Q: The target is a DUF982 domain-containing protein from an unclassified Rhizobium: MGEVVAVQMKAHWSMPVSITTPQRLIKVVRGPEEAHAALMHAWPDGVHRDRFLSAKRACIAALCGRQTPQYARTMFVYACQEARIPYREGNLPL

The starting nanobody, numbered sequentially along its chain, is: QVQLQESGGGLVQPGGSLRLSCAASGLSSGFNILSWYRQAPGKERELVATTVLRTGDTQYADSVKGRFTISRDNAKNTVSLQMNSLKPEDTAVYYCNLAQVRGSYLYLYWGQGTQVTVSS

Folding the sequences together gives this model.
């Protein structure tokens, strides 16, 4: 019988990143999981360069506990800059 | 609640192949990532391959690219690692790891490990 060991770690960023997708939708990205989904499904066509790839890797690494959620956030913001995706750091207005 | 069951380890000659499997139960409805790690005697545990179960996005360590393939069974929560062109340096205990997001927290689960020995 093998051993299963659970480890709890904070998955969300304290300061979210809000983006405006190419489809003109605003998405609030709260952590590496939502960031990965945005990179996979909401990124502009034809903009898959160094920062996009680094952000994908960093998000997966954070979700596997190999990297901090904050590092993944930094890489995600760089990918937004590379793709010229409008973004805002912090909570959205109510 | 989460259970991981590894299988498929064994003894194989250099150049041979093995297929490891990890059966996972207790998956969340949200985000699940399954990874294979390995640890050789006297060395730190290292990443081998990762797959995001929902999307199939995969990553490999440079040392195994082109030789190992991670895949998912569509009907089962089983992830396999096909290991081809095995080398003595691939000898290690291979571990299945599941990462889940539940609420605002990340949960990591480890299997018991399965031994892979590549020797003439």
């Amino acid at each position: 019988m093998g051993e299963v060991v659970a480890v709890q770690m904070k998955a969300h960023w304290s300061m979210p990143v809000s983006i405006t997708t190419p489809q003109r939708l605003i998405k609030v990205v709260r952590g590496p999981e939502e960031a990965h989904a945005a990179l996979m499904h909401a990124w502009p066509d034809g903009v898959h360069r160094d920062r996009f790839l680094s952000a994908k890797r960093a998000c997966i690494a954070a979700l596997c506990g190999r990297q901090t959620p904050q590092y993944a956030r930094t890489m995600f913001v760089y990918a937004c800059q590379e793709a010229r995706i409008p973004y805002r750091e912090g909570n959205l207005p109510l | 609640q989460v259970q991981l069951q590894e299988s498929g380890g064994g003894l194989v000659q250099p150049g041979g192949s093995l297929r490891l499997s990890c059966a996972a139960s207790g998956l969340s409805s949200g985000f699940n990532i399954l990874s294979w790690y390995r640890q050789a005697p006297g060395k730190e545990r290292e990443l081998v391959a990762t797959t995001v179960l929902r999307t199939g996005d995969t990553q490999y360590a440079d040392s195994v690219k082109g030789r190992f393939t991670i895949s998912r069974d569509n009907a089962k929560n089983t992830v396999s690692l096909q290991m081809n062109s095995l080398k003595p340096e691939d000898t290690a205990v291979y571990y299945c790891n599941l990462a889940q997001v539940r609420g605002s927290y990340l949960y990591l689960y480890w299997g018991q490990g399965t031994q892979v020995t590549v020797s003439s």

A: The structures and binding effects that follow are plausible, but all are computed rather than measured.

Q: What does Gln59Tyr do in the binder's CDR2?

A: It is predicted to be harmless, with no gain, so the starting design remains the running best. Tyrosine lies against target Arg57 and Ile60 just as glutamine does, finding no new partner for its ring. Binder Val52 and Asp57 lose their contacts with target His36.

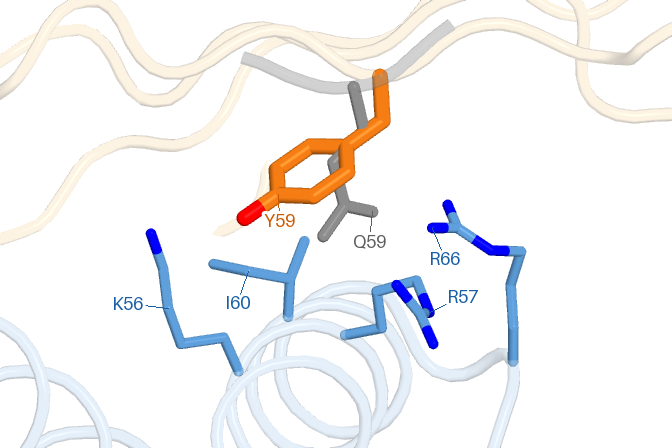
Gln59Tyr, with the old side chain in gray, the new one in orange, and target Lys56, Arg57, Ile60 and Arg66 in blue. These views use one predicted model apiece and draw its polar contacts as dashes; some don't hold up in repeat predictions, and the text doesn't count them.

Q: How about Leu108Tyr in CDR3?

A: It is predicted to boost binding and becomes the running best. Leucine touches target Met9 and Cys64 and pairs its backbone with Val7. Tyrosine instead pairs with target Val5 and Ala6, rests against Ala6, Gln8 and Cys64, and hydrogen-bonds to the Leu63 backbone. Binder Leu106 also switches its backbone partner from target Met9 to Gln8, so the pairing shifts along the target's strand. The hydroxyl may help by supplying an anchor that leucine cannot.

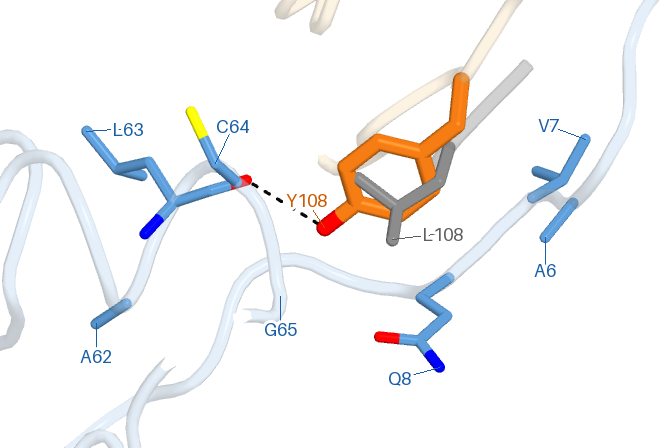
Leu108Tyr with target Ala6, Val7, Gln8, Leu63 and Cys64.

Q: And Thr55Asp in CDR2?

A: This mutant ranks higher and is carried forward. Both side chains touch target Met40, while binder Asp57 gains packing against target His36. That neighboring adjustment may contribute, but the contacts at position 55 do not explain the gain.

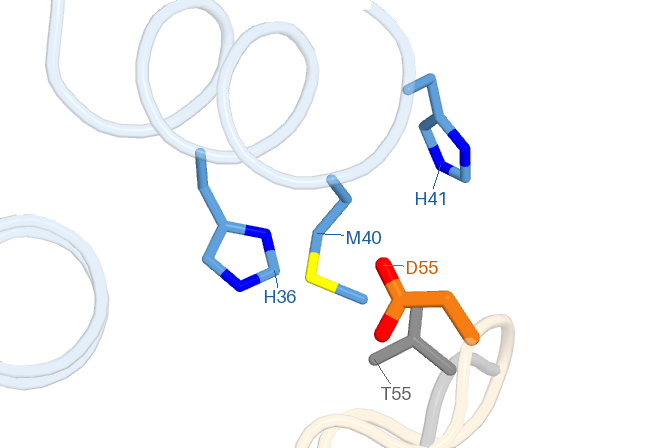
Thr55Asp with target His36, Met40 and His41.

Q: What happens with Ser35Phe in CDR1?

A: Predicted binding is far weaker, so serine stays. Serine only grazes target Cys64, whereas phenylalanine presses on Ile60 and Cys64. Binder Ile33 and Ala99 both lose target Cys64, and binder Phe31 loses target His36. The ring probably crowds a patch that its neighbors already cover.

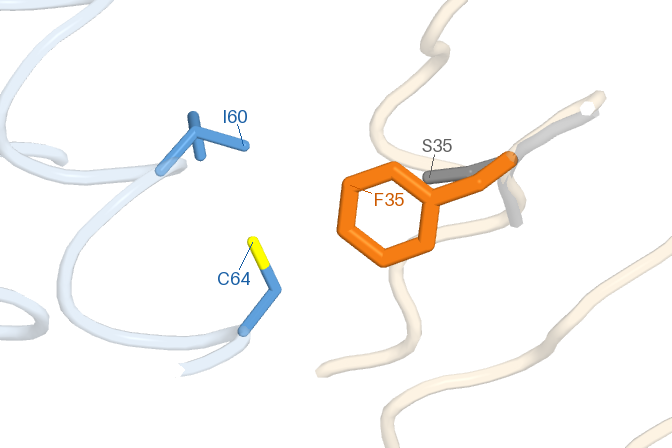
Ser35Phe with target Ile60 and Cys64.

Q: How does Val101Ile in CDR3 fare?

A: It ranks about level with the running best and is not kept. Either residue sits against target Glu33, so the extra carbon finds no new partner here. Binder Phe31 slips away from target His36.

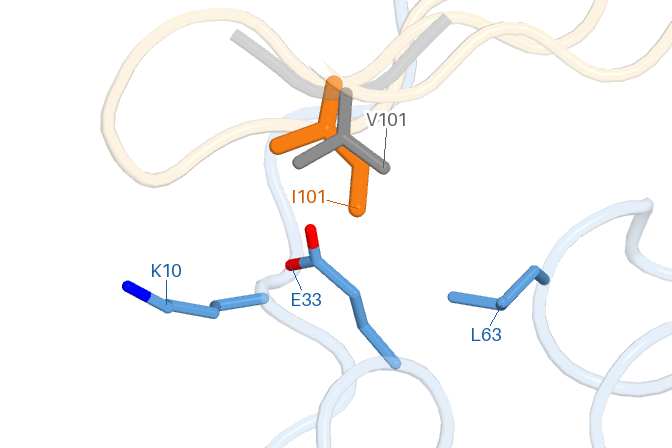
Val101Ile with target Lys10, Glu33 and Leu63.

Q: What about Tyr107Phe in the same loop?

A: Predicted binding is essentially unchanged, and tyrosine stays. Both rings rest on target Val7, suggesting that the hydroxyl is dispensable. Binder framework residue Gln112 loses touch with target Gly2 at no apparent cost.

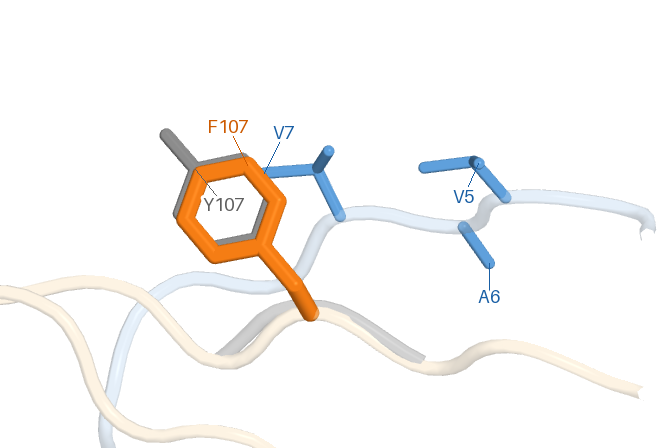
Tyr107Phe with target Val5, Ala6 and Val7.

Q: What comes of Val52Ile + Asp57Ser + Leu106Glu + Tyr107Val, across CDR2 and CDR3?

A: The set is predicted to be very harmful and is dropped. In the running best, binder Val52 touches target His36 and Ile60, and binder Asp57 hydrogen-bonds to His36 and forms a salt bridge with Lys56. Binder Leu106 lies against target Lys10 and Leu63, and binder Tyr107 against Val7. The mutant cannot be placed reliably on the target, so its contacts are unknown. Losing the salt bridge or putting a charge beside Leu63 could hurt, but no single mutation can be blamed.

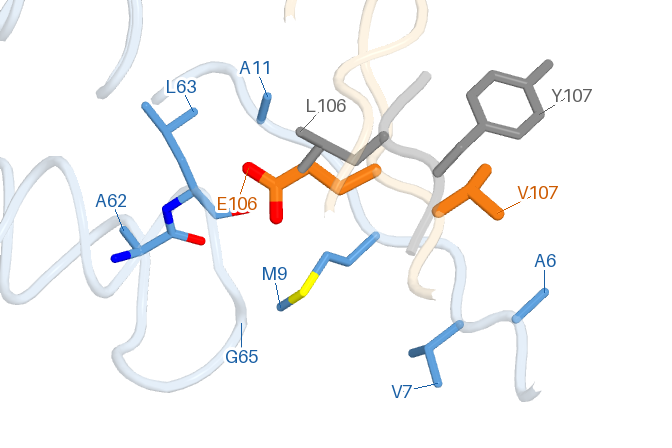
Leu106Glu + Tyr107Val with target Ala6, Val7, Met9 and Leu63.

Q: What does Ser104Glu do in CDR3?

A: It is predicted to be harmless, leaving the running best as it is. The backbone bond to target Lys10 persists, and glutamate adds a hydrogen bond to target His12. Binder Gln5 also bonds to the backbone of target Met1. These additions may do little more than replace bonds to water.

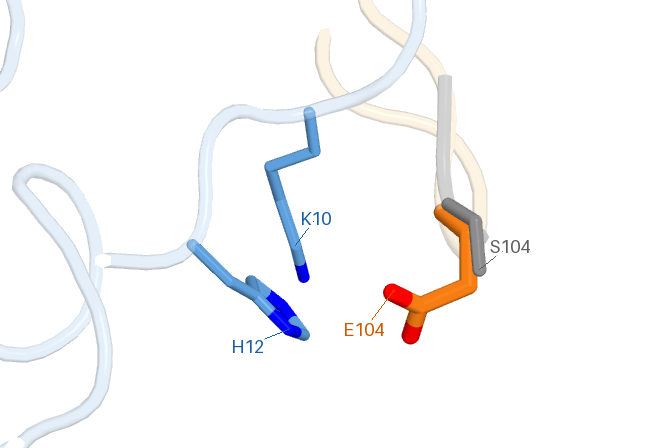
Ser104Glu with target Lys10 and His12.

Q: And Ile33Arg + Ala99Gly + Gly103Gln + Tyr109Phe, in CDR1 and CDR3?

A: This mutant ranks far lower and is discarded. Binder Ile33 covers target Ile60, Leu63 and Cys64, whereas arginine packs only against Cys64 and bonds to the Leu63 backbone. Position 99 loses target Cys64, position 103 loses its backbone bond to target Lys10, and the ring at 109 moves from target Val5 to Val4. Binder Tyr37 and Phe31 also let go of target Arg66 and His36, respectively. Poorer nonpolar coverage of the helix is a plausible cause, though the mutations are not tested separately.

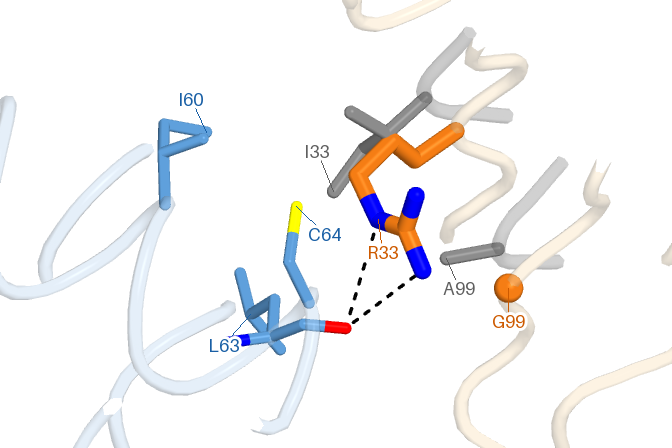
Ile33Arg + Ala99Gly with target Ile60, Leu63 and Cys64.

Q: How does Tyr105Leu in CDR3 compare?

A: It ranks about the same and is not adopted. Leucine covers target Val7 and Met9 as tyrosine does, so this nonpolar patch seems not to require a ring. Binder Gln112 loses its contact with target Gly2.

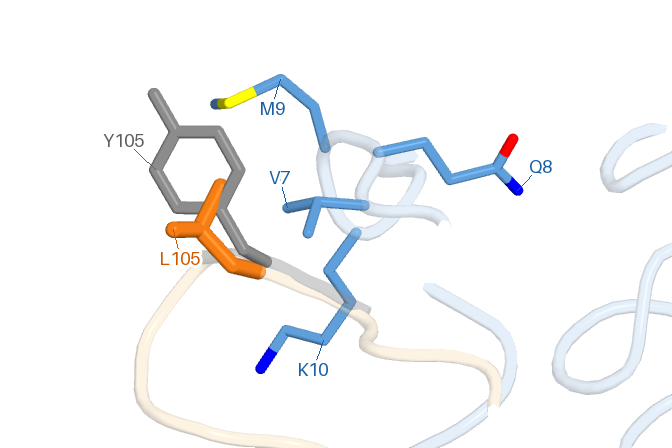
Tyr105Leu with target Val7, Gln8, Met9 and Lys10.

Q: What about Ser104Asp, next door?

A: Predicted binding holds steady, and serine stays. Both residues pair with target Lys10 through the backbone, an interaction that needs no particular side chain.

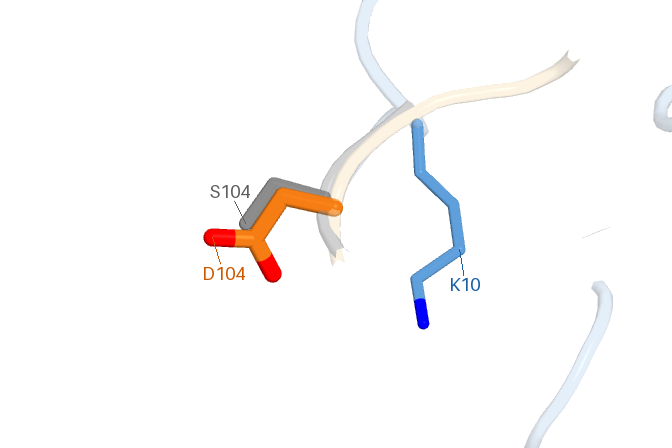
Ser104Asp with target Lys10.

Q: What is the effect of Phe31His in CDR1?

A: It is predicted to be harmless but is not kept. Histidine preserves phenylalanine's packing against target Glu33, His36 and Leu63, and adds hydrogen bonds to Glu33 and His36. The cost of stripping water from a more polar ring may cancel their benefit.

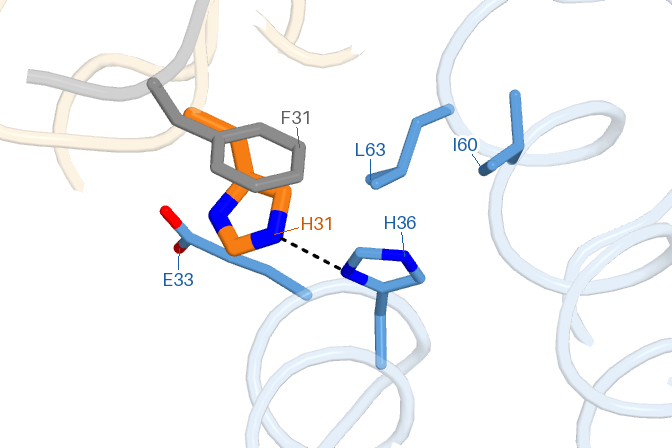
Phe31His with target Glu33, His36, Ile60 and Leu63.

Q: How does Ile33Ala + Asp57Asn + Leu106Tyr + Tyr108Glu fare, spanning all three CDRs?

A: It is predicted to diminish binding sharply, so the running best stands. Alanine at 33 gives up target Ile60 and Leu63 and scarcely reaches Cys64. Asparagine at 57 touches target Ile60 but loses the Lys56 salt bridge and His36 hydrogen bond. Tyrosine at 106 loses its pairing with target Gln8 and lies on Leu63, Cys64 and Gly65, while glutamate at 108 trades tyrosine's hydrogen bonds for glancing contacts. Binder Thr50 gains a bond to target Arg66, but several anchors disappear together, and their shares of the damage are unknown.

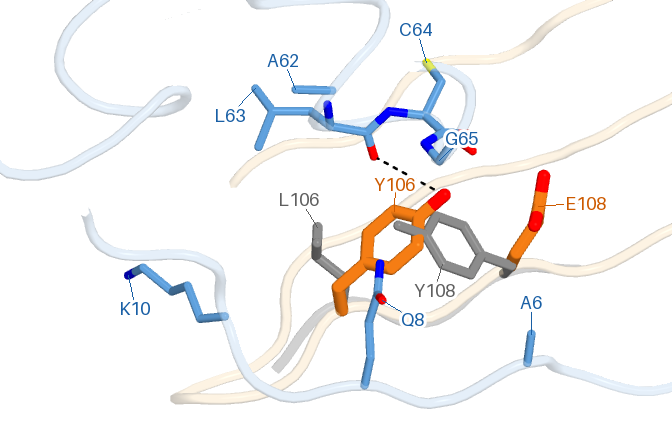
Leu106Tyr + Tyr108Glu with target Ala6, Gln8, Leu63, Cys64 and Gly65.

Q: And Ser104Tyr + Tyr105Arg + Leu106Ile + Tyr108Arg, all in CDR3?

A: This mutant ranks level with the running best and does not replace it. Backbone pairing with target Ala6, Gln8 and Lys10 survives. Binder Tyr104 adds a contact with target His12, while binder Arg105 and Ile106 keep their predecessors' partners. Arginine at 108, like tyrosine, hydrogen-bonds to target Gln8 and the Leu63 backbone, and it also bonds to the Cys64 backbone. The loop seems tolerant as long as the pairing and this anchor remain.

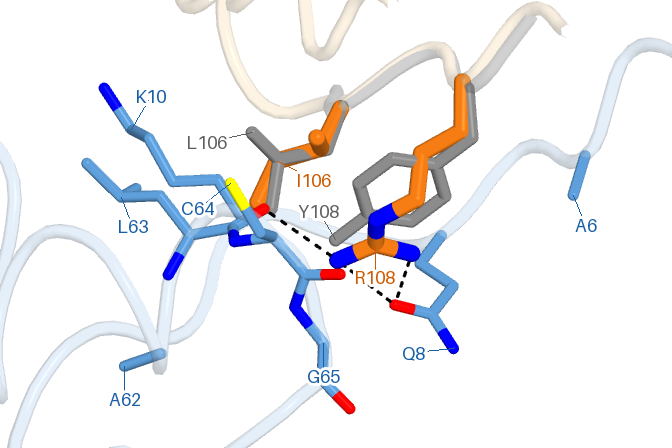
Leu106Ile + Tyr108Arg with target Ala6, Gln8, Lys10, Leu63 and Cys64.

Q: What does Tyr108Met do alone?

A: Predicted binding is weaker, so tyrosine stays. Methionine still touches target Cys64 but loses the backbone pairing with Ala6 and the hydrogen bonds to Gln8 and Leu63. Binder Tyr109 slides from target Val5 to Val4. Together with the leucine, glutamate and arginine results, this suggests that position 108 benefits from a long side chain able to donate a hydrogen bond.

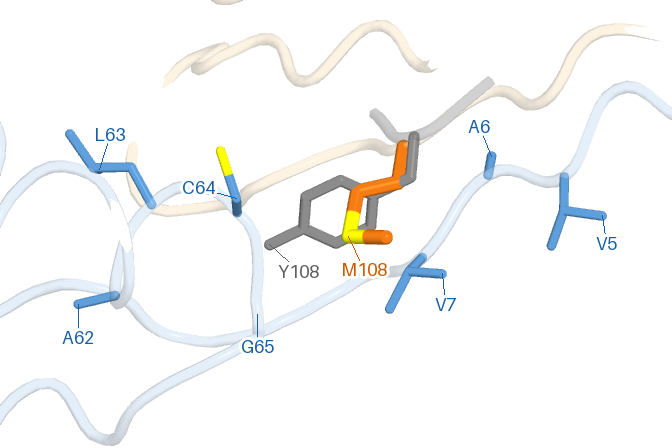
Tyr108Met with target Val5, Ala6, Leu63 and Cys64.

Q: What about Tyr105His in CDR3?

A: It is predicted to be harmless, and the running best is unchanged. The smaller, more polar ring still lies over target Val7 and Met9, which appears sufficient. Binder Gln112 again loses target Gly2.

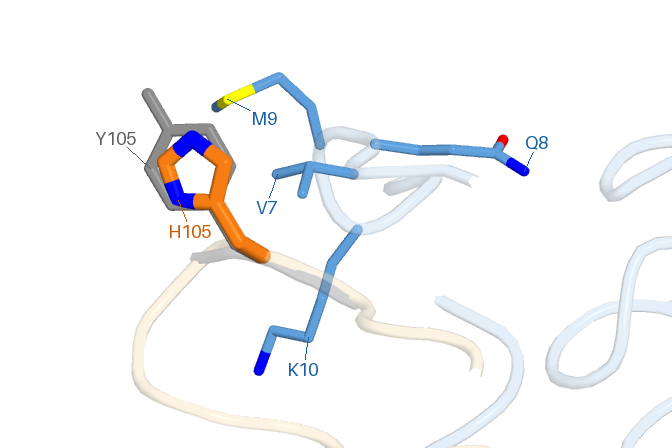
Tyr105His with target Val7, Gln8, Met9 and Lys10.

Q: And Tyr109His, farther along that loop?

A: It ranks about the same and is set aside. Tyrosine rests on target Val5, whereas histidine merely brushes Glu3 and Val4. That packing therefore seems to contribute little.

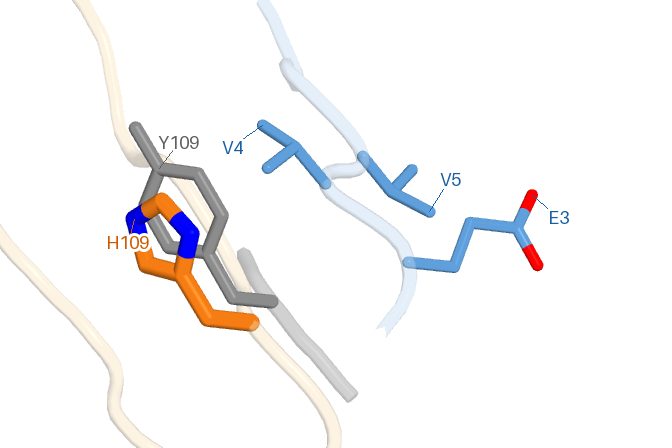
Tyr109His with target Glu3, Val4 and Val5.

Q: What happens with Ala99Val + Val101Ile + Tyr105Trp + Leu106Thr in CDR3?

A: The combination is predicted to be helpful and becomes the running best. Valine at 99 keeps the contact with target Cys64, and isoleucine at 101 reaches target Lys10 and Leu63 as well as Glu33. Tryptophan at 105 adds target Gln8 to Val7 and Met9. Threonine at 106 keeps the backbone pairing with target Gln8 but gives up Lys10 and Leu63. Binder Ile101, neutral on its own, may be filling space vacated by Leu106, although the credit belongs to the whole set.

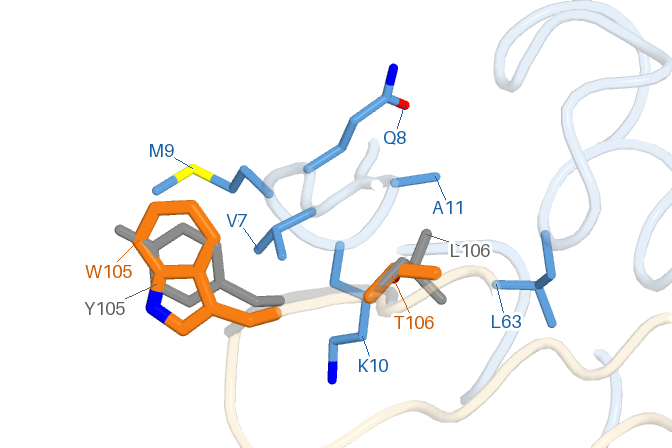
Tyr105Trp + Leu106Thr with target Val7, Gln8, Met9, Lys10 and Leu63.

Q: How does Val52Phe in CDR2 fare?

A: It ranks far lower, so valine stays. Valine touches both target His36 and Ile60, while phenylalanine keeps only His36. Binder Gln3 also loses target Met1. The ring is probably too bulky to settle where valine fits.

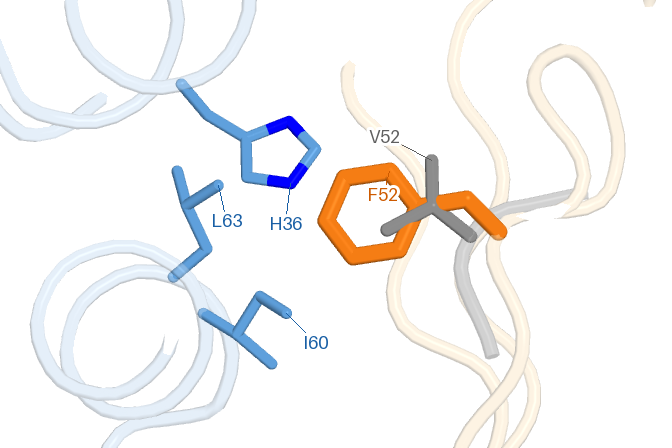
Val52Phe with target His36, Ile60 and Leu63.

Q: Which design is best overall?

A: The one carrying Thr55Asp + Ala99Val + Val101Ile + Tyr105Trp + Leu106Thr + Leu108Tyr. Its predicted binding is far stronger than the starting design's, and its interface is modelled with confidence.

Its sequence is: QVQLQESGGGLVQPGGSLRLSCAASGLSSGFNILSWYRQAPGKERELVATTVLRDGDTQYADSVKGRFTISRDNAKNTVSLQMNSLKPEDTAVYYCNLVQIRGSWTYYYWGQGTQVTVSS

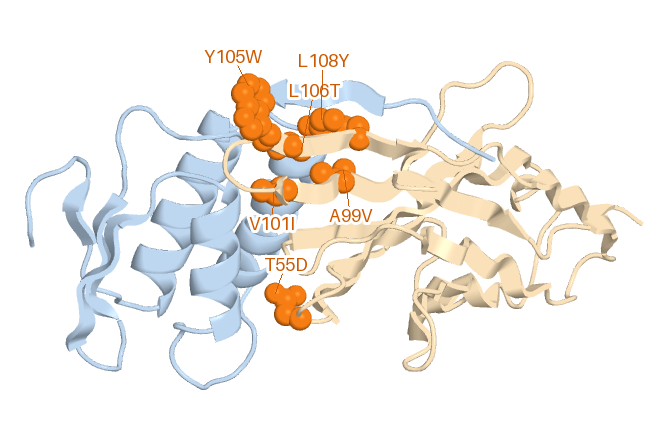
The final complex, with the target in pale blue, the binder in pale orange, and side chains that differ from the start as orange spheres.

Q: What does this target want from a binder?

A: The predictions favor a CDR3 whose backbone at 104, 106 and 108 pairs with target Lys10, Gln8 and Ala6. Position 108 does best with a hydrogen-bond donor that reaches the target's Leu63 backbone, such as tyrosine or, in one combination, arginine. Binder positions 104, 105, 107 and 109 tolerate the single substitutions tried.

Around target His36, Ile60, Leu63 and Cys64, they favor modest nonpolar side chains, as in binder Ile33, Val52, Val99 and Ile101, with a ring at 31. They also favor aspartate at binder 55, and the best design keeps binder Asp57 against target His36 and Lys56, and binder Tyr37 against target Arg66.

They argue against bulky rings at binder 35 and 52, against leucine or methionine at 108, and against combinations that remove Ile33 or Asp57 while also altering CDR3.